The target is ParE from Prosthecobacter, a plasmid stabilization protein whose family supplies the toxin in bacterial toxin-antitoxin pairs. The binding site runs along an N-terminal strand and into the helix that follows, with neighbouring strands and the C-terminal helix at its edges. It offers hydrophobic side chains, exposed backbone and patches of both charges.

The target sequence is: MGAQVLILPLALADLEEAAEFYDEQEPGLGIEVYAFLKQCLLSLRQTAGLHRQKRGIYRYVVLGRFPYYSVYYRLEAGIALIAAVIDNRRDPQFNEDLLKSRF

The starting design is an 86-residue minibinder: MNPAEKLFEKILKLIEDSVPHKKESKEYKKEVEKTKEEEKDGKITRIFSITVKFHHSKHGTLKSITYRFIIITDDDGKILDLEIKG

Predicted complex (target, then binder):
């Protein structure tokens, strides 16, 4: 029995920002990274709850074609609530501040 | 409220509580609608729609996101299935 996935508003904005980053480097690449990341998020239907967590906040690193992102989510009543998709290549302090604003 | 409506209200609260800038945003808005309720073969299918609008923090761009929830119950209100699209 799998989970339902709810990509919260700001996590969807994170995907759009990732797409913009890649489009600036190569037009058309943003569509590919968006689709890839969204599919990785939807895979939580099968894997939610199997990752490391601290105080109810789960985290995993995306693997595959664009392996630069960490996904942060909570589980509530069989729903994986995705709150952030973090680019690990950014300044660690910036990422920490972003996560604090989301949790 | 029936169990499907209770589940939907819980999901709505989870979405709203997870928008960390709503107090700062003059443009935060939500719209909620039940778009379908149909009984067939002993099951009741309900579709709910939530649209939220908020500022993207870095660029100030207003975002609009619509979620759809499909909740299926039996005649007694037992939740049989939940599907989230958005």
């Amino acid at each position: 029995m799998g989970a339902q996935v709810l990509i919260l508003p700001l996590a969807l904005a994170d995907l759009e920002e990732a797409a913009e980053f890649y489009d600036e480097q190569e037009p058309g690449l943003g569509i590919e990274v968006y689709a890839f990341l969204k599919q990785c998020l939807l895979s939580l239907r099968q894997t939610a709850g199997l990752h490391r967590q601290k105080r109810g906040i789960y985290r995993y690193v995306v693997l595959g074609r664009f392996p630069y992102y960490s996904v942060y989510y909570r589980l509530e009543a069989g729903i994986a609530l995705i709150a952030a998709v973090i680019d690990n290549r950014r300044d660690p302090q910036f990422n920490e501040d972003l996560l604090k604003s989301r949790f | 409220m029936n169990p499907a409506e209770k589940l939907f209200e819980k999901i709505l609260k989870l979405i709203e509580d997870s928008v960390p800038h709503k107090k700062e945003s003059k443009e935060y808005k939500k719209e909620v609608e039940k778009t379908k309720e149909e009984e067939k073969d002993g099951k009741i299918t309900r579709i709910f729609s939530i649209t939220v609008k908020f500022h993207h923090s870095k660029h100030g761009t207003l975002k609009s996101i619509t979620y759809r929830f499909i909740i299926i119950t039996d005649d007694d209100g037992k939740i049989l299935d939940l599907e989230i699209k958005g």

All structures and binding effects here are model predictions, and none comes from an experiment. Every mutation is in the binder, and each variant is built on the best design so far and compared with it.

Could F54I cost the binder some of its grip on the target?

Result: Yes, the predicted grip loosens. Phe54, in the binder's second strand, rests against target Pro9, and isoleucine does too. Nearby, however, binder Val19 loses Pro9 and binder His56 loses target Ala13. The broad aromatic ring may support the surrounding packing in a way that a smaller, branched side chain cannot. Phe54 stays.

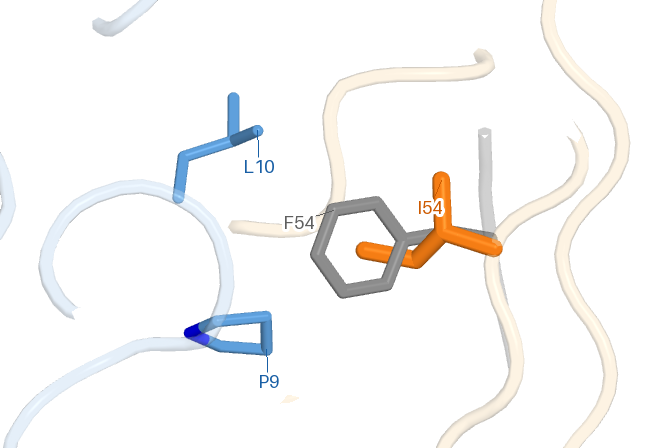
F54I beside target Pro9 and Leu10, with the old side chain in gray, the new one in orange and target residues in blue. In every panel, a dashed line is a polar contact in that particular model; a bond that most other predictions lack is treated as absent in the text.

Does the T61R variant enhance binding to the target?

Result: Yes, it is predicted to enhance binding. Thr61, in the third strand, has no lasting contact with the target. Arginine is long and positively charged, and it forms a salt bridge with Glu20 on the acidic face of the target helix. That plausibly explains the gain, which comes even as binder Ile84 loses target Ile79. T61R is carried forward.

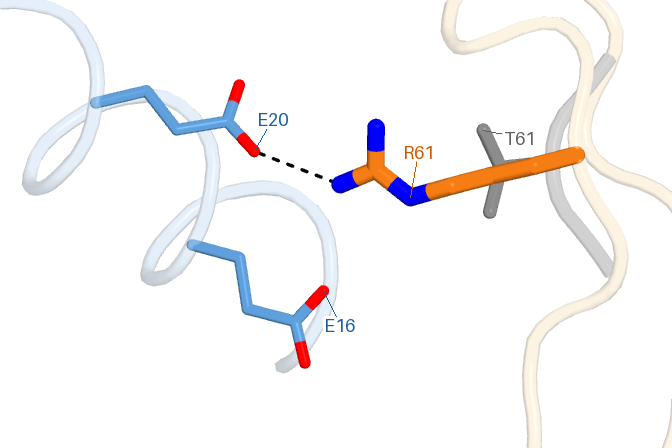
T61R with target Glu16 and Glu20.

Is the Y67F variant a stronger or weaker binder than the best design so far?

Result: Much weaker, by prediction. Tyr67, also in the third strand, lies against target Leu6 and hydrogen bonds to the backbone of target Ile7. Phenylalanine still covers Leu6 and reaches Pro9, but it has no hydroxyl to make that bond. Since the hydroxyl is the only chemical difference, the bond looks like an important anchor. Tyr67 stays.

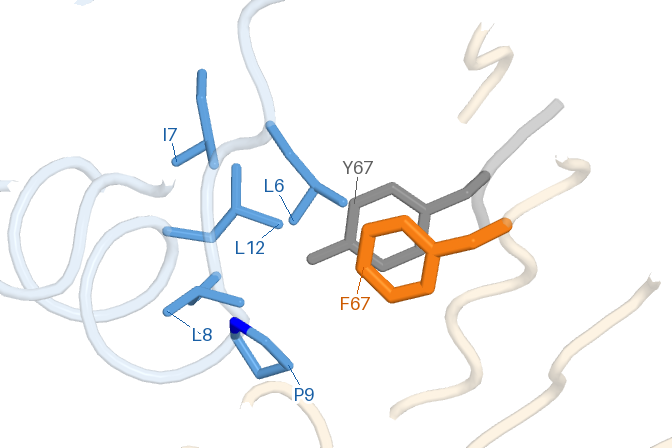
Y67F with the target stretch from Leu6 to Pro9, plus Leu12.

Is the combination of S18K, E24M and I65P favourable or unfavourable for binding?

Result: Strongly unfavourable in the model, which can no longer place the binder with confidence. Before the change, Ser18 in the first helix touches target Leu8, Glu24 sits in a loop without a regular partner, and Ile65 in the third strand covers target Pro9 and Leu12. Proline removes a backbone hydrogen bond donor and may disrupt the strand, while lysine may crowd Leu8. Neither effect is isolated, and all three mutations are dropped.

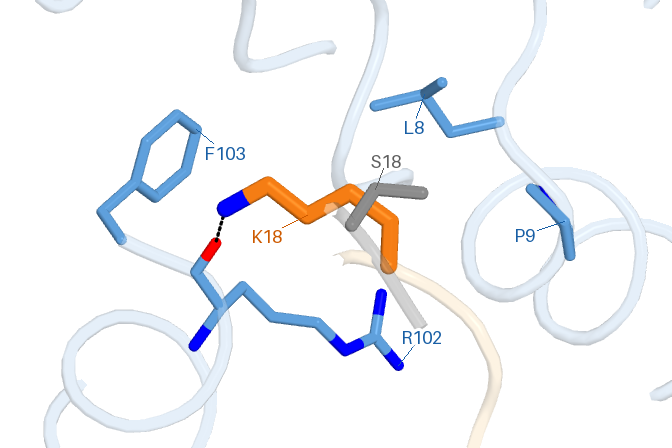
S18K with target Leu8, Pro9, Arg102 and Phe103.

What is the verdict on I15G, P20Y and E83Q together?

Result: Highly detrimental to predicted binding. Ile15, in the first helix, sits against target Leu6 and Pro9, whereas glycine only grazes Leu8. The loop residue Pro20 touches target Leu10, a contact tyrosine fails to keep. Position 83, in the fourth strand, just brushes target Gln4 either way. Lost hydrophobic packing is a likely cause, and glycine also tends to destabilize helices. The variant is set aside.

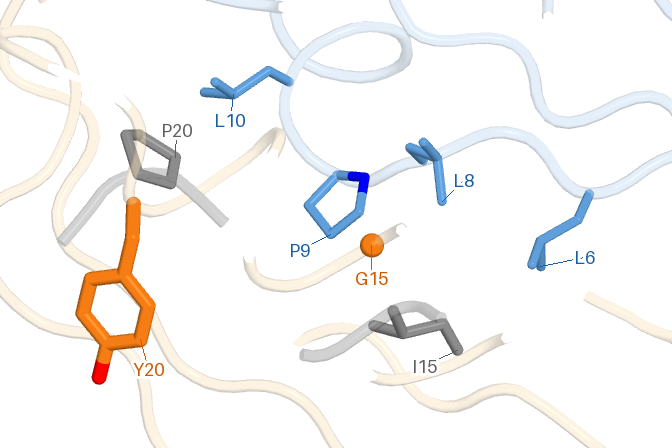
I15G and P20Y with target Leu6, Leu8, Pro9 and Leu10.

Could I84R loosen the binder's hold on the target?

Result: No, the predicted hold stays about as before. Ile84, in the fourth strand, makes a backbone hydrogen bond to target Gln4 and leans on Gln4 and Leu6. Arginine keeps both interactions with Gln4, gives up Leu6 and adds a hydrogen bond to the backbone of target Val5. Elsewhere, binder Ser18 gains target Pro9 and Leu10, while binder Leu82 loses Gln4. The exchanges seem to cancel, and Ile84 is retained.

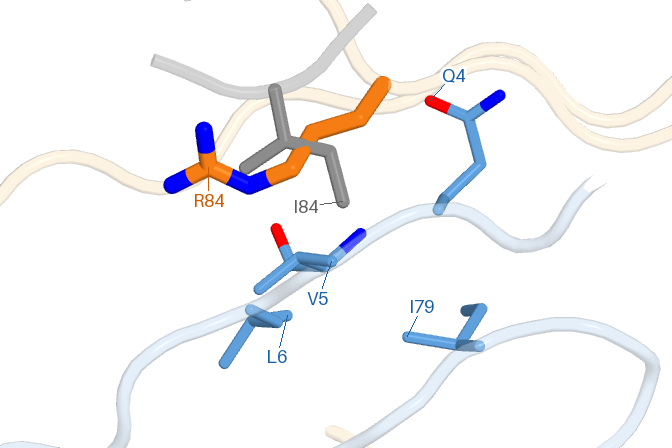
I84R with target Gln4, Val5, Leu6 and Ile79.

Does the variant with E24D, S25V, K58R and H59L enhance binding?

Result: Yes, the model expects stronger binding. All four positions are in loops. Leu59 lies along Ala13, Glu16 and Glu17 of the target helix, where histidine only skimmed Glu20. Arg58 keeps the lysine's salt bridge to target Glu17 and also reaches Phe94, though it comes near the target's positive Arg90 and Arg102.

In the other loop, Val25 finds target Leu10, which serine did not hold, and Asp24 makes a glancing contact with target Leu98. Binder Arg61 also gains a salt bridge to Glu16. Broader nonpolar contact probably helps, but no single mutation can take the credit. All four are carried forward.

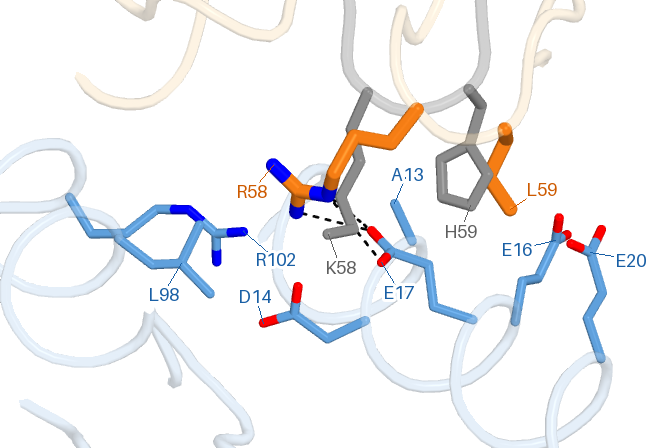
K58R and H59L with target residues including Ala13, Glu16, Glu17 and Arg102.

With K22I, L59H, Y67W and F69L, is the binder stronger or weaker than the best design so far?

Result: Far weaker, as modelled. The loop residue Lys22 touches target Leu10 and hydrogen bonds to the backbone of target Ser101, and isoleucine trades both for Pro9. Histidine at 59 gives up the leucine's packing along the target helix. In the third strand, Leu69 loses the contact that phenylalanine made with target Leu6. Trp67 preserves the tyrosine's packing and its bond to Ile7, so the visible losses point to the other positions, although the larger ring could contribute. None is kept.

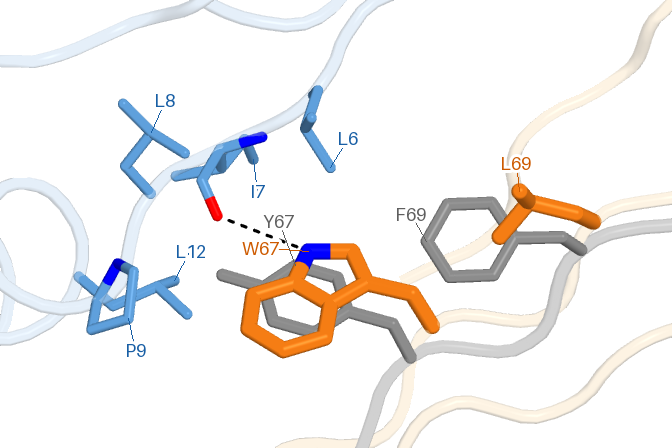
Y67W and F69L with target Leu6, Ile7, Leu8, Pro9 and Leu12.

Are K63R, Y67H and E83W together favourable or unfavourable for binding?

Result: The prediction is very unfavourable. Arg63, in the third strand, keeps the lysine's salt bridge to target Glu16, and Trp83 remains as marginal to Gln4 as glutamate was. His67 still touches target Leu6 but loses Pro9 and the bond to Ile7, perhaps because it is too short. Binder Phe54 and Phe69 also lose Leu10 and Leu6, respectively. Given Y67F, position 67 is the leading suspect. The variant is discarded.

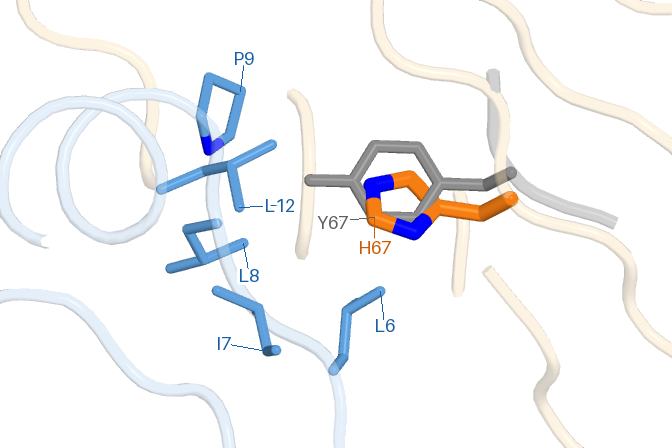
Y67H with the target segment Leu6 to Pro9 and nearby Leu12.

What is the verdict on I11D, L59G and Y67W?

Result: Severely detrimental in the prediction, with no reliable bound arrangement. Ile11, in the first helix, normally meets target Ile79, and aspartate would put a charge against that hydrophobic side chain. Glycine removes the side chain with which Leu59 covers the target helix. Tryptophan again replaces Tyr67 at Leu6, Ile7 and Pro9, and again its own effect cannot be separated. The best design so far is unchanged.

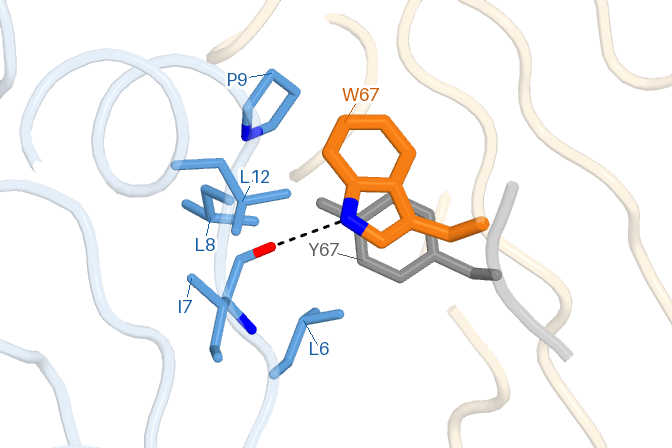
Y67W with target Leu6 through Pro9, and Leu12.

Could I11V, R58K, E83D and I84V cost the binder some of its grip?

Result: Yes, the computed grip loosens greatly. Val11 only grazes target Leu6, Ile79 and Leu81, where isoleucine sat firmly on Ile79. Lys58 loses the arginine's contacts with target Glu17 and Phe94 while staying near Arg90, and binder Arg61 loses Glu16. Asp83 remains peripheral, and Val84 keeps the isoleucine's contacts. Lysine at 58 did reach Glu17 in an earlier design, so its behaviour seems to depend on its surroundings. These conservative swaps may add up to a looser fit, and none is adopted.

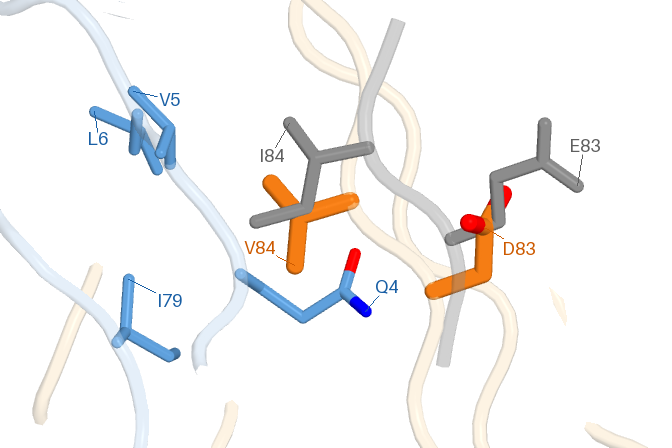
I84V and E83D with target Gln4, Val5, Leu6 and Ile79.

Does the variant carrying L14H, P20K and K22Q enhance binding?

Result: Yes, predicted binding improves. His14, in the first helix, keeps the leucine's contact with target Leu81 and also lies against Glu76. A polar ring may suit this boundary between hydrophobic and charged surface. Gln22 preserves the lysine's contacts with target Leu10 and Ser101, and position 20 now has no persistent partner as either proline or lysine. Binder Ile84 loses Ile79. These small shifts do not fully explain the gain. All three mutations are carried forward.

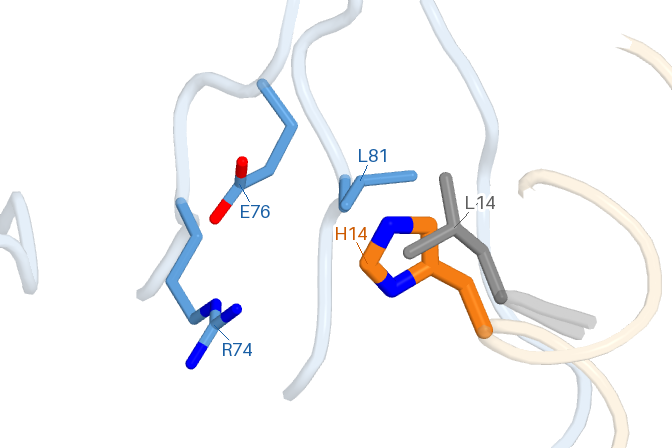
L14H with target Arg74, Glu76 and Leu81.

Is the variant with D24A, R61S and E83K stronger or weaker than the best design so far?

Result: Neither, it is predicted to be about on par. Ala24 loses a faint contact with target Leu98, and Lys83 stays at the fringe of Gln4. Ser61 gives up the salt bridges to target Glu16 and Glu20, while binder Leu59 spreads onto Glu20. Arg61 may matter less now that Leu59 holds this helix, or the other mutations may compensate. The variant is not adopted.

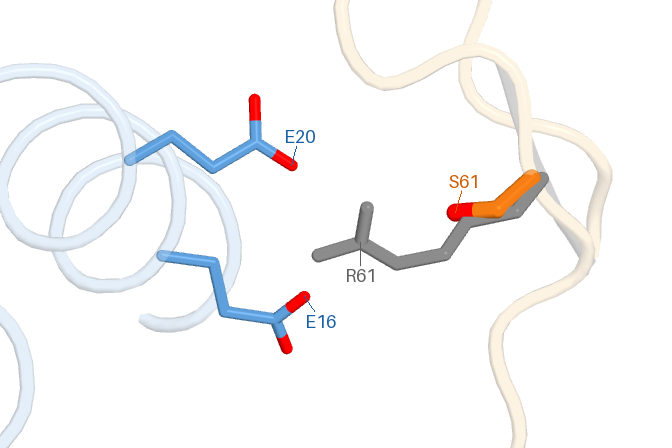
R61S with target Glu16 and Glu20.

Is K23P favourable or unfavourable for binding?

Result: Neither, it looks neutral in the model. Lys23 is a loop residue with no stable target contact, and proline settles against target Ser101. The loop seems to accept the rigid ring, but this small contact at the rim brings no clear benefit. Lys23 stays.

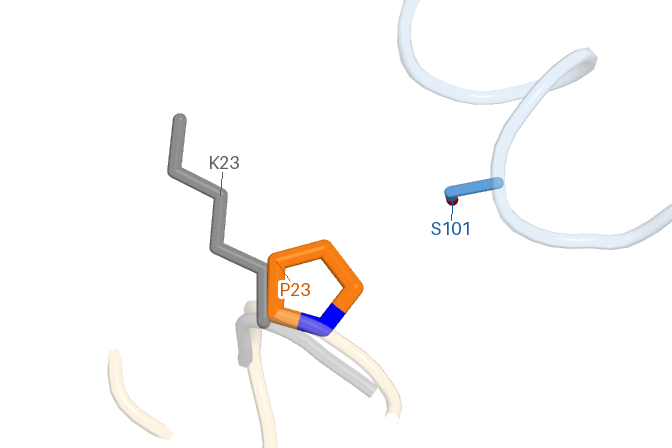
K23P with target Ser101.

What is the verdict on G86V?

Result: Neutral for predicted binding. Gly86, at the binder's C-terminus, scarcely reaches target Leu12. Valine rests on Leu12 and makes a backbone hydrogen bond to target Lys38. A chain end may be too mobile for such contacts to add much. Gly86 stays.

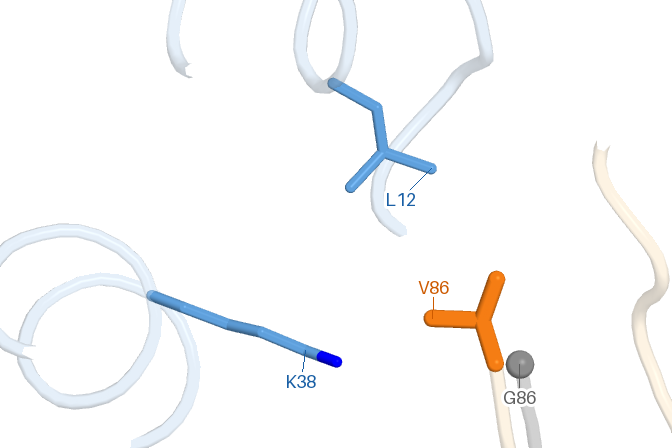
G86V with target Leu12 and Lys38.

Could H14N, I15Y and L82Y weaken the binder's grip?

Result: Yes, the modelled grip is much looser. Asn14 barely reaches target Glu76 and Leu81, which histidine covered. Tyr15 keeps target Leu6 and adds Ile7, Leu8 and a hydrogen bond to the Ile7 backbone, but leaves Pro9. In the fourth strand, Tyr82 still touches target Gln4 and Ile79 and adds Met1, yet loses the leucine's backbone bond to Gln4.

Farther away, binder Gln22, Phe54 and Arg58 lose contacts with Ser101, Leu10 and Glu17, respectively. The bulky rings may shift the whole binder, so that new contacts come at the expense of established ones. None is kept.

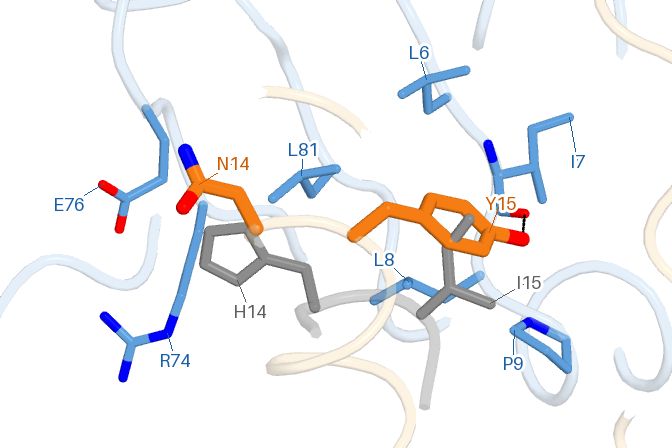
I15Y and H14N with target Leu6 through Pro9, Arg74, Glu76 and Leu81.

Does the variant with V52F, L59N, Y67S and L82D enhance binding?

Result: No, predicted binding falls sharply, and the binder has no dependable position on the target. Val52, in the second strand, only brushed target Pro9, and phenylalanine adds bulk there. The other mutations put small polar or charged groups where Leu59 covered the target helix, Tyr67 held Leu6, Ile7 and Pro9, and Leu82 met Gln4 and Ile79. Any of them could contribute, and the variant is dropped.

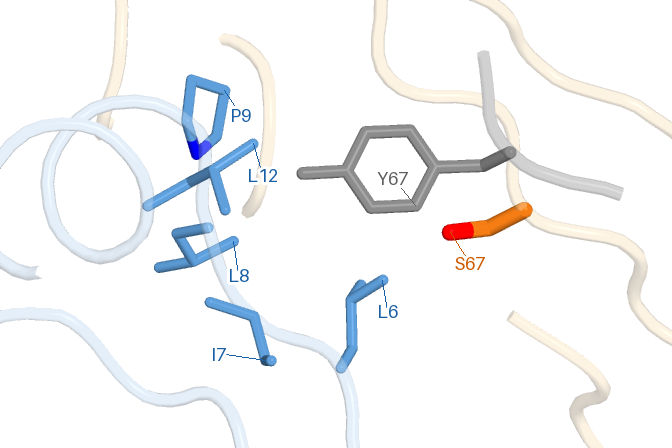
Y67S with target Leu6, Ile7, Leu8, Pro9 and Leu12.

The best design overall carries L14H, P20K, K22Q, E24D, S25V, K58R, H59L and T61R. It is predicted to bind far better than the starting design, with a confidently modelled interface.

Its sequence is: MNPAEKLFEKILKHIEDSVKHQKDVKEYKKEVEKTKEEEKDGKITRIFSITVKFHHSRLGRLKSITYRFIIITDDDGKILDLEIKG

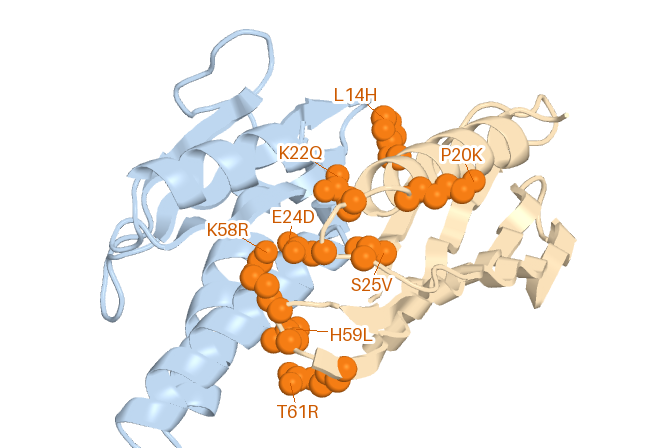
The final complex, with the target in pale blue, the binder in pale orange and side chains that differ from the start as orange spheres.

The predictions favor a binder that covers target Leu6, Pro9 and Leu10 with closely fitted hydrophobic side chains. The clearest preferences are for binder Tyr67, whose hydroxyl bonds to the Ile7 backbone, and for the aromatic Phe54. Binder Ile15, Ile65 and Phe69 complete this patch, Ile11 covers target Ile79, and Leu82 and Ile84 pair through their backbones with target Gln4, although position 84 also tolerates arginine.

Along the target's acidic helix, the predictions favor a nonpolar Leu59 flanked by positive residues at 58, 61 and 63, with Arg61 apparently dispensable in the later design. Val25 on target Leu10, Gln22 at Ser101 and His14 between Glu76 and Leu81 also belong to improved variants, though their evidence comes only from combined mutations. Extra contacts at binder positions 23 and 86 offer little. The main thing to avoid is losing the hydrogen bond at 67. Variants that shrink or charge the hydrophobic contacts, put proline in the third strand or add bulky rings at 15 and 82 also fare poorly in the predictions.